Researcher: The target is a HAD-IIIA family hydrolase from Arthrobacter sp. ISL-30, possibly just one domain of it. Its sequence is: MAVLFDCDGTLIETTASSGDPDAITPLPAAAAVLAGLRALGYRTGILKNQPEIGRGLLAWHEVEAANRRIEALLGSFDVWRICPHTRDEGCPCRIPKPGMILSAAAKLGLPPRNIIVIGTTGRDMVAAAAAGSRGILIPGASTLRADIAVAKEVAQDLHQALELIVGSRGQERSPRRVSRPRPTSRAAGA

The starting design is an 89-residue minibinder: MKKFKKYSEKLKEFIEKGEKFVKEAESSGKSISEYSKEVFSQLSPEDFEYLKELLKKEFGYTEEEFNVFSLEVWFYLLMYIVLLLKEEE

In silico complex, binder last:
Amino acid sequence: MAVLFDCDGTLIETTASSGDPDAITPLPAAAAVLAGLRALGYRTGILKNQPEIGRGLLAWHEVEAANRRIEALLGSFDVWRICPHTRDEGCPCRIPKPGMILSAAAKLGLPPRNIIVIGTTGRDMVAAAAAGSRGILIPGASTLRADIAVAKEVAQDLHQALELIVGSRGQERSPRRVSRPRPTSRAAGA
Amino acid sequence: MKKFKKYSEKLKEFIEKGEKFVKEAESSGKSISEYSKEVFSQLSPEDFEYLKELLKKEFGYTEEEFNVFSLEVWFYLLMYIVLLLKEEE
Repeated sequence: MAVLFDCDGTLIETTASSGDPDAITPLPAAAAVLAGLRALGYRTGILKNQPEIGRGLLAWHEVEAANRRIEALLGSFDVWRICPHTRDEGCPCRIPKPGMILSAAAKLGLPPRNIIVIGTTGRDMVAAAAAGSRGILIPGASTLRADIAVAKEVAQDLHQALELIVGSRGQERSPRRVSRPRPTSRAAGA
Repeated sequence: MKKFKKYSEKLKEFIEKGEKFVKEAESSGKSISEYSKEVFSQLSPEDFEYLKELLKKEFGYTEEEFNVFSLEVWFYLLMYIVLLLKEEE
């Protein structure tokens, strides 16, 4: 099993200054949730659309420096997949396309059905569905009602996402009593 | 997201449904693939060409990619576009 993150808005705060390692701020739960996943034997990875590279606004070495800082703060990731392309380049990797998820699964030696994708947009949810993977949406500041409505699973934060992941892993006996964080798409997205 | 000038009556119906479309899929007891087959049988070739142009513009899909989409992928893309169009008020 592996968990792949969209990163901005799920593990680190979204910033206006892309590519600045000193601006990287982990979300409060990120380190603890990643440590918990890794202790349970999950592989972890990053998926990221980085069109600033294709636009010539960032160099690869700037993105790599930021990524090294993320690993310094949050620990090593088993896989990184960065799409440098703009929307108009027609690449197979830019989310909502499944290419980065499929490539990450192949790198990890896992079938796509054993991949969980965590992101803040409906694009991430579409990419997961297209890959045959599980998607969990964590709403952020720019998340639209449309994003929430298309998501099969919504978690309020990383702690709740971890609960959803662990709960599905361990359900061999019923009844499991615990209240489930399953807001209906109707209630969440209407 | 760019406002669209013309919709078929069936596509207008889907946009008006909005998130009820999601609820119908969830409550149908069918897989997304099965439900998608029913939905897409209601759309004309002109509707599909319109959706393809929208998807190229918004998400950068190529013509070749459309030929290999599963019905599930088409359903999720239709759902997302329909919901985004409804939010453009």

Where does it sit?

Modeller: Binder helix 5 lies across a helical patch of the target that includes Arg123, Val126, Ala130, Ala146 and Val150. Binder Phe59 and Tyr61 meet a target loop at Pro96 and Lys97. All structures and outcomes here are computed predictions, plausible but unconfirmed by measurement.

Researcher: Each step makes swaps in the parent, the best binder so far. Does Val22Ile+Phe69Trp reduce the predicted affinity?

Modeller: No, it is predicted to raise it, and this variant becomes the parent. Val22 only grazes target Ala149, whereas the longer Ile22 rests against Ala149 and Val150. Phe69 has no consistent partner, but Trp69 reaches target Pro98. The added nonpolar contact probably outweighs binder Tyr76 losing touch with Val150, though neither swap can be credited alone.

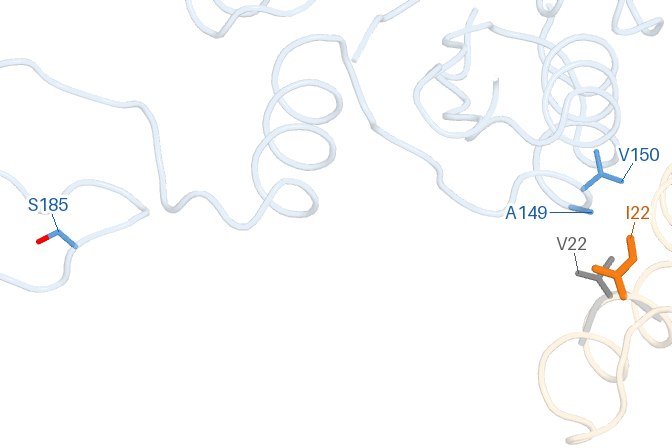
Val22Ile beside target Ala149, Val150 and Ser185, with the old side chain gray, the new one orange and target residues blue. In every panel, a dashed line is a polar contact in that particular model; the discussion ignores those that don't recur across predictions.

Researcher: Would the Tyr61Leu variant outcompete the parent?

Modeller: No, it is predicted to lose by a wide margin. Tyr61, in a binder loop, lies against target Pro96 and Lys97, and with leucine no reliable binding arrangement emerges. A flat ring may cover proline and the lysine's carbon chain better than a branched side chain can.

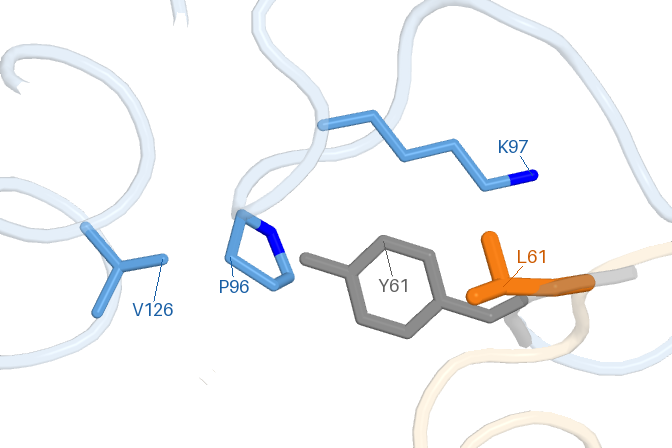
Tyr61Leu with target Pro96, Lys97 and Val126.

Researcher: Is Lys57Glu+Phe59Leu expected to bind more tightly than the parent?

Modeller: No, far less tightly in the prediction. In helix 3, Lys57 makes a backbone hydrogen bond with target Arg87, and Phe59 nestles against target Pro96 and Arg123. The variant cannot be placed with confidence, and this step cannot separate the charge reversal from the loss of the ring.

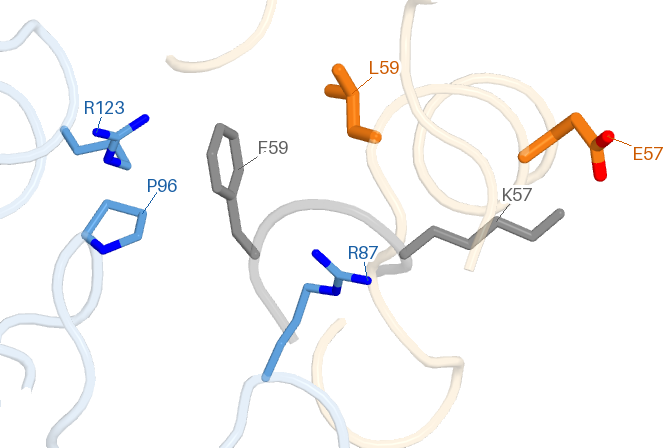
Lys57Glu+Phe59Leu laid onto the parent's pose, with target Arg87, Pro96 and Arg123.

Researcher: Does Leu77Gln+Leu84Glu make it a weaker binder in the model?

Modeller: Yes, predicted binding is much weaker. These helix 5 leucines touch target Val126 and Ala146 respectively, and the variant has no settled position. Burying polar groups against those nonpolar residues is probably costly, but either swap could be responsible.

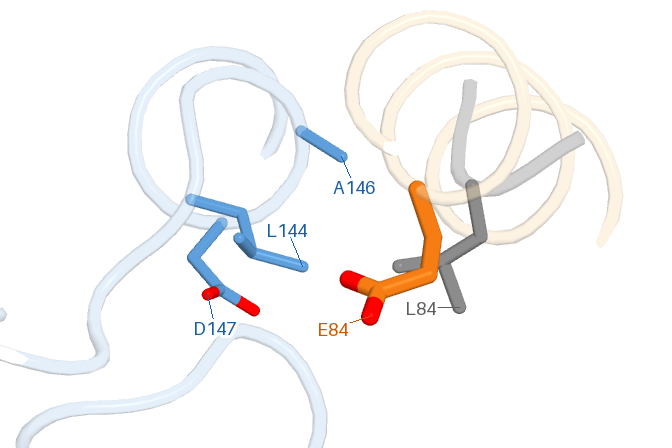
Leu84Glu overlaid on the parent's pose, near target Leu144, Ala146 and Asp147.

Researcher: Is Glu58Arg+Glu72Pro an upgrade?

Modeller: No, a large predicted downgrade, with no convincing complex. In the parent, Glu58 brushes target Arg87, and Glu72 forms a salt bridge with target Lys152. Arginine might repel Arg87, while proline removes the bridging charge and could disturb helix 5.

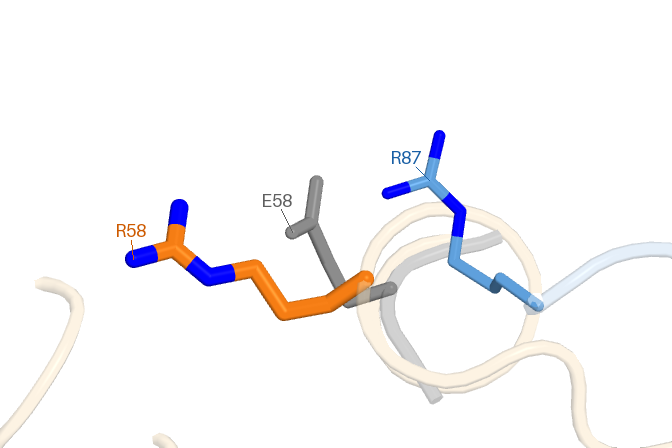
Glu58Arg placed on the parent's pose, beside target Arg87.

Researcher: Does Glu19Val+Lys57Arg reduce the computed affinity?

Modeller: Yes, computed affinity falls sharply. Glu19 in helix 1 only skims target Arg145 in this parent, and Lys57 has its backbone bond with target Arg87. The variant's placement is uncertain. Losing a negative charge near Arg145 may matter, but such modest contacts don't explain so large a drop.

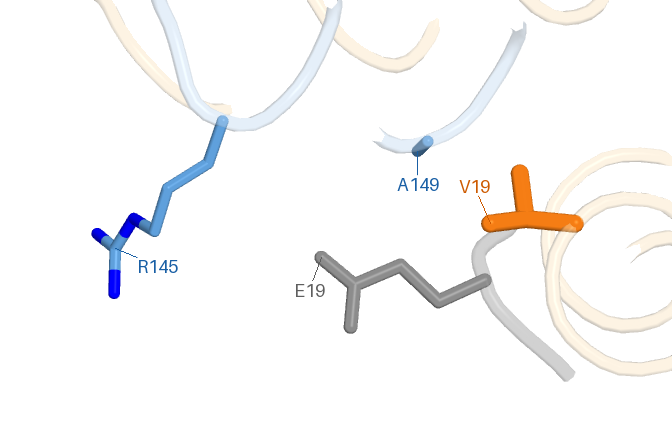
Glu19Val with target Arg145 and Ala149.

Researcher: Would the Leu77Thr variant outcompete the parent?

Modeller: Yes, it is predicted to win by a wide margin, and it becomes the parent, keeping Ile22 and Trp69. Threonine touches target Val126 as leucine does, and binder Leu83 gains contact with target Ala149. Perhaps the smaller side chain lets helix 5 settle better while its methyl group still meets the valine. Evidently some polarity is acceptable here.

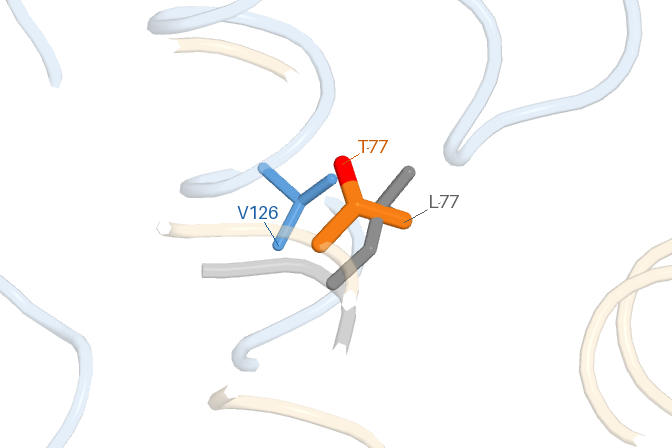
Leu77Thr beside target Val126.

Researcher: Is Lys57Glu+Tyr76Leu expected to bind more tightly than this parent?

Modeller: No, it is modelled as binding far less tightly. Glu57 keeps the backbone bond with target Arg87. Tyr76 leans on target Lys152, whereas Leu76 meets target Val150. Binder Tyr80 picks up target Ala146, but binder Glu19 loses the salt bridge it makes with target Arg145 in this parent, and both it and binder Leu83 leave target Ala149. That suggests a shifted interface, which either swap might cause.

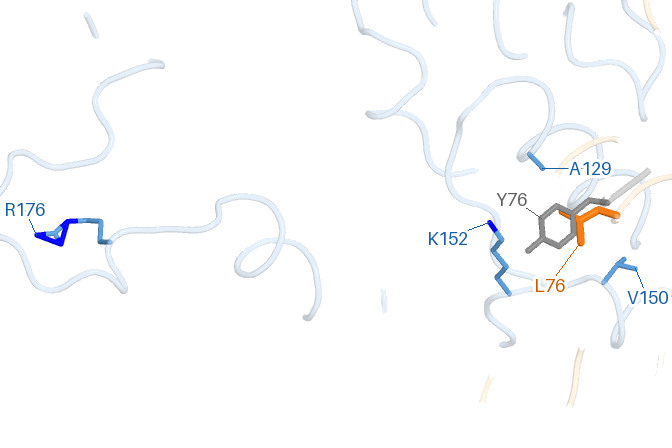
Tyr76Leu with target Ala129, Val150, Lys152 and Arg176.

Researcher: Does Phe66Leu+Leu83Ala weaken predicted binding?

Modeller: Yes, it is predicted to be far weaker, with no dependable fit. Leu83 covers target Ala146, Ala149 and Val150, a patch alanine is probably too short to fill. Phe66 in helix 4 has no lasting target contact, though it might support the binder's fold.

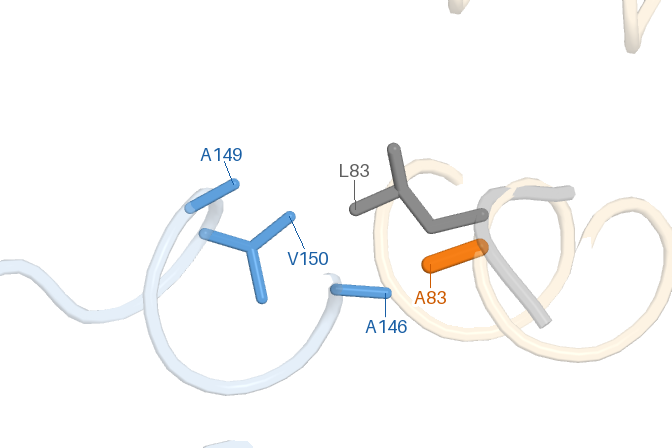
Leu83Ala with target Ala146, Ala149 and Val150.

Researcher: Is Met79Arg an upgrade?

Modeller: No, a steep computed downgrade. Met79 in helix 5 has no regular target partner, while arginine hydrogen-bonds to the backbone of target Ala149. Binder Tyr76 and Tyr80 also gain target Val150 and Ala146 respectively. However, binder Thr77 leaves target Val126, and binder Glu19 loses target Arg145 and Ala149. The new bond seems to come at the expense of a better overall fit.

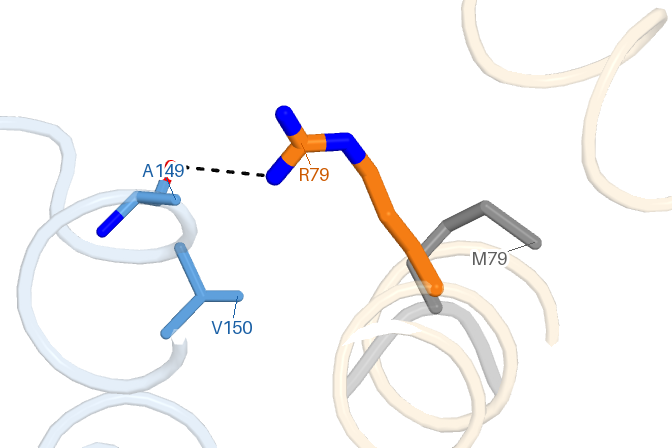
Met79Arg with target Ala149 and Val150.

Researcher: Does Lys57Tyr reduce the predicted affinity?

Modeller: No, predicted affinity stays about the same, and the parent keeps its lysine. Either residue makes the backbone hydrogen bond with target Arg87. Glutamate can keep it too, so that bond seems to depend little on the side chain.

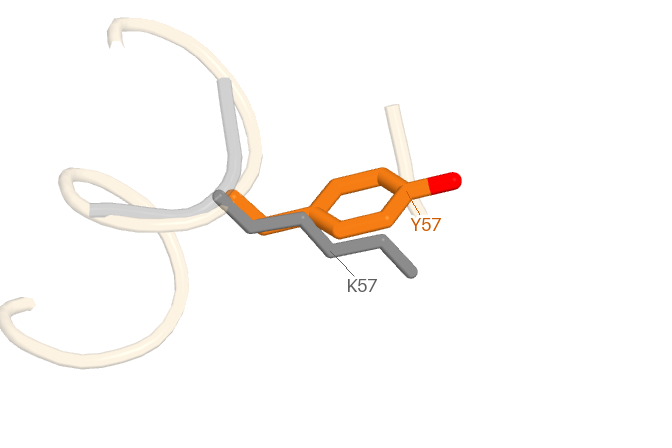
Lys57Tyr, with no target residue near enough to be drawn.

Researcher: Would Phe59Leu alone outcompete the parent?

Modeller: No, it is expected to lose heavily. The phenyl ring sits against target Pro96 and Arg123, and leucine leaves the binder without a clear placement. Being hydrophobic is apparently not enough here. This swap could account for the earlier Lys57Glu+Phe59Leu result, although that doesn't clear Glu57.

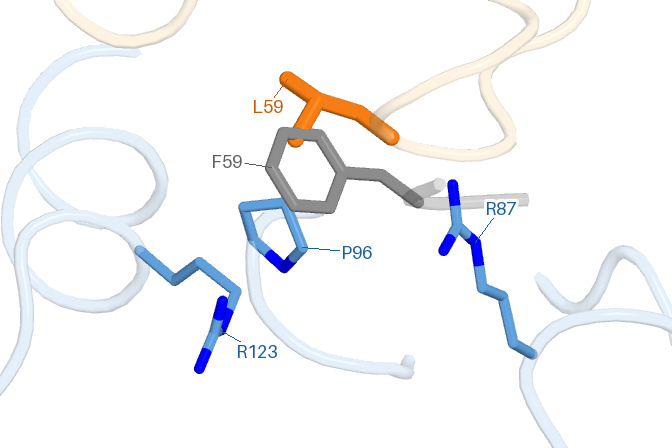
Phe59Leu with target Arg87, Pro96 and Arg123.

Researcher: Is Tyr61Glu+Leu83Ile modelled as binding more tightly than the parent?

Modeller: No, much less tightly by prediction, with no trustworthy arrangement. Glutamate might seem to suit target Lys97, but it removes the ring lying on that residue and Pro96. Isoleucine changes the shape offered to target Ala146, Ala149 and Val150. Their separate costs are unknown.

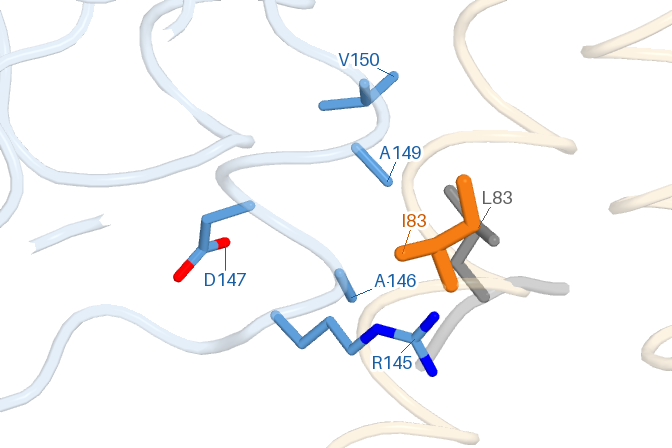
Leu83Ile laid onto the parent's pose, with target Arg145, Ala146, Asp147, Ala149 and Val150.

Researcher: With Thr77 now present, does Tyr61Leu make a weaker binder in the model?

Modeller: Yes, again far weaker in the model. Tyr61 still rests on target Pro96 and Lys97, and the leucine variant still cannot be positioned reliably. The preference for tyrosine holds in both parents.

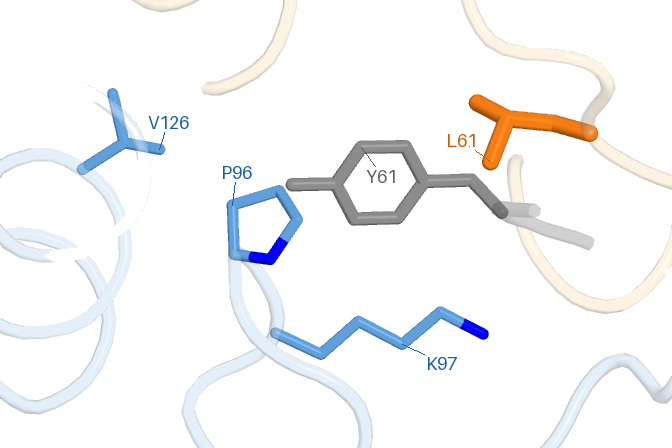
Tyr61Leu overlaid on the parent's pose, with target Pro96, Lys97 and Val126.

Researcher: Is Val73Ala+Tyr76Leu an upgrade?

Modeller: No, a major predicted downgrade. Val73 touches target Ala130 and Tyr76 lies along target Lys152, and trimming both leaves the complex ill-defined. Helix 5 probably loses useful packing. Both variants carrying Leu76 fare badly, but neither isolates it.

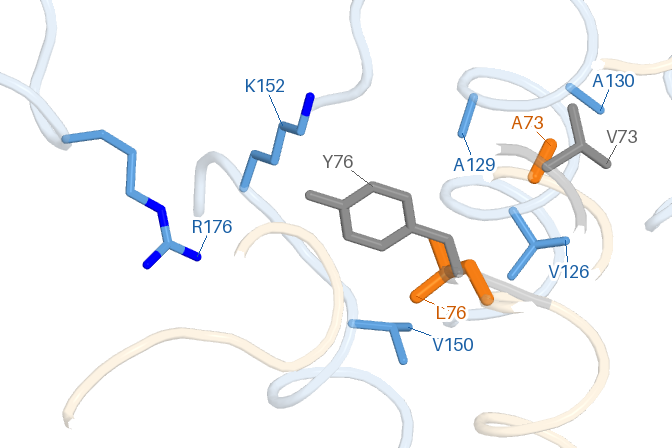
Val73Ala+Tyr76Leu with target Val126, Ala129, Ala130, Val150, Lys152 and Arg176.

Researcher: Does Phe59Leu+Tyr61Leu reduce the expected affinity?

Modeller: Yes, expected affinity drops greatly. The rings that meet target Pro96, Lys97 and Arg123 are both gone, and no clear binding mode remains. Each swap is harmful alone, and neither rescues the other.

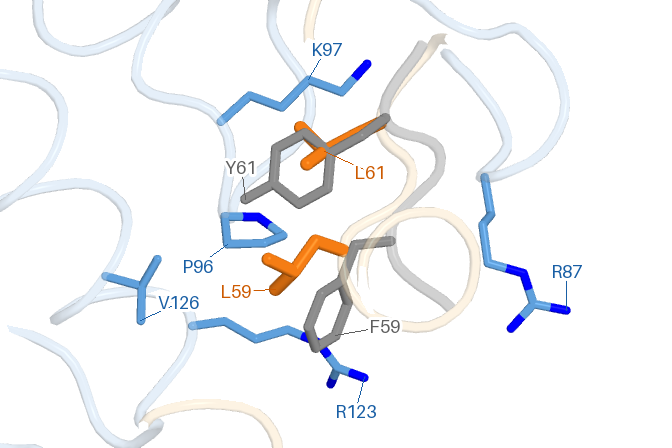
Phe59Leu+Tyr61Leu placed on the parent's pose, with target Arg87, Pro96, Lys97, Arg123 and Val126.

Researcher: Would Glu58Thr+Glu87Val outcompete the parent?

Modeller: No, it is predicted to fall far behind, with its position unresolved. Glu58 hardly meets target Arg87, but binder Glu87, late in helix 5, lies against target Leu144 and Arg145 and hydrogen-bonds to the backbone of Arg145 and Ala146. Valine's side chain cannot make those bonds, so it is the likelier cause, though it is not tested alone.

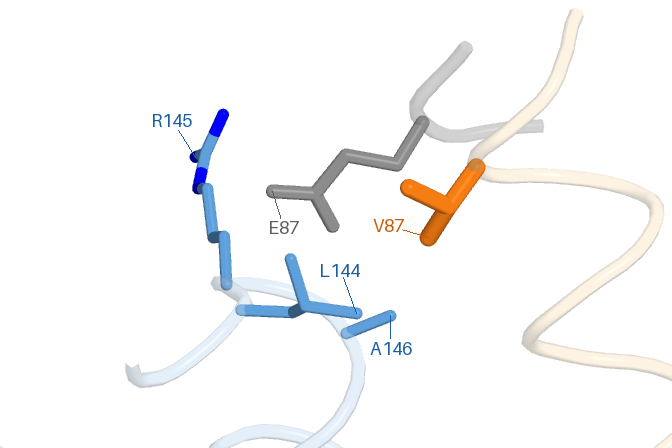
Glu87Val with target Leu144, Arg145 and Ala146.

Researcher: Which design is best overall?

Modeller: The one carrying Val22Ile+Phe69Trp+Leu77Thr, predicted to bind far better than the start, with a confidently modelled interface. Its sequence is: MKKFKKYSEKLKEFIEKGEKFIKEAESSGKSISEYSKEVFSQLSPEDFEYLKELLKKEFGYTEEEFNVWSLEVWFYTLMYIVLLLKEEE

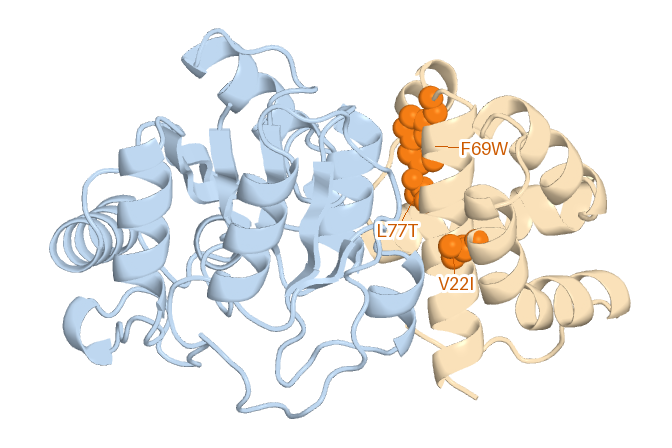
The whole final complex, with the target pale blue, the binder pale orange and side chains that differ from the start as orange spheres.

Researcher: What does this target want from a binder?

Modeller: The predictions favor aromatic rings at binder positions 59 and 61, against target Pro96, Lys97 and Arg123, and a compact threonine at binder position 77, against target Val126. They also favor the larger nonpolar Ile22 and Trp69, taken together. Binder position 57 accepts lysine or tyrosine.

Along binder helix 5, the favored design keeps Val73, Tyr76, Leu83 and Leu84 for packing, Glu72 to pair with target Lys152, and Glu87 to bond with the target backbone, although the evidence for these comes from combined swaps. Binder Tyr80 spans the helical patch and hydrogen-bonds to target Asp147, but is never varied.

The predictions argue against leucine in place of either ring at binder positions 59 and 61, and against arginine at 79, despite its new hydrogen bond. Less certainly, they discourage proline at 72, a charge at 84, smaller side chains at 73, 76 and 83, and valine in place of Glu19 or Glu87.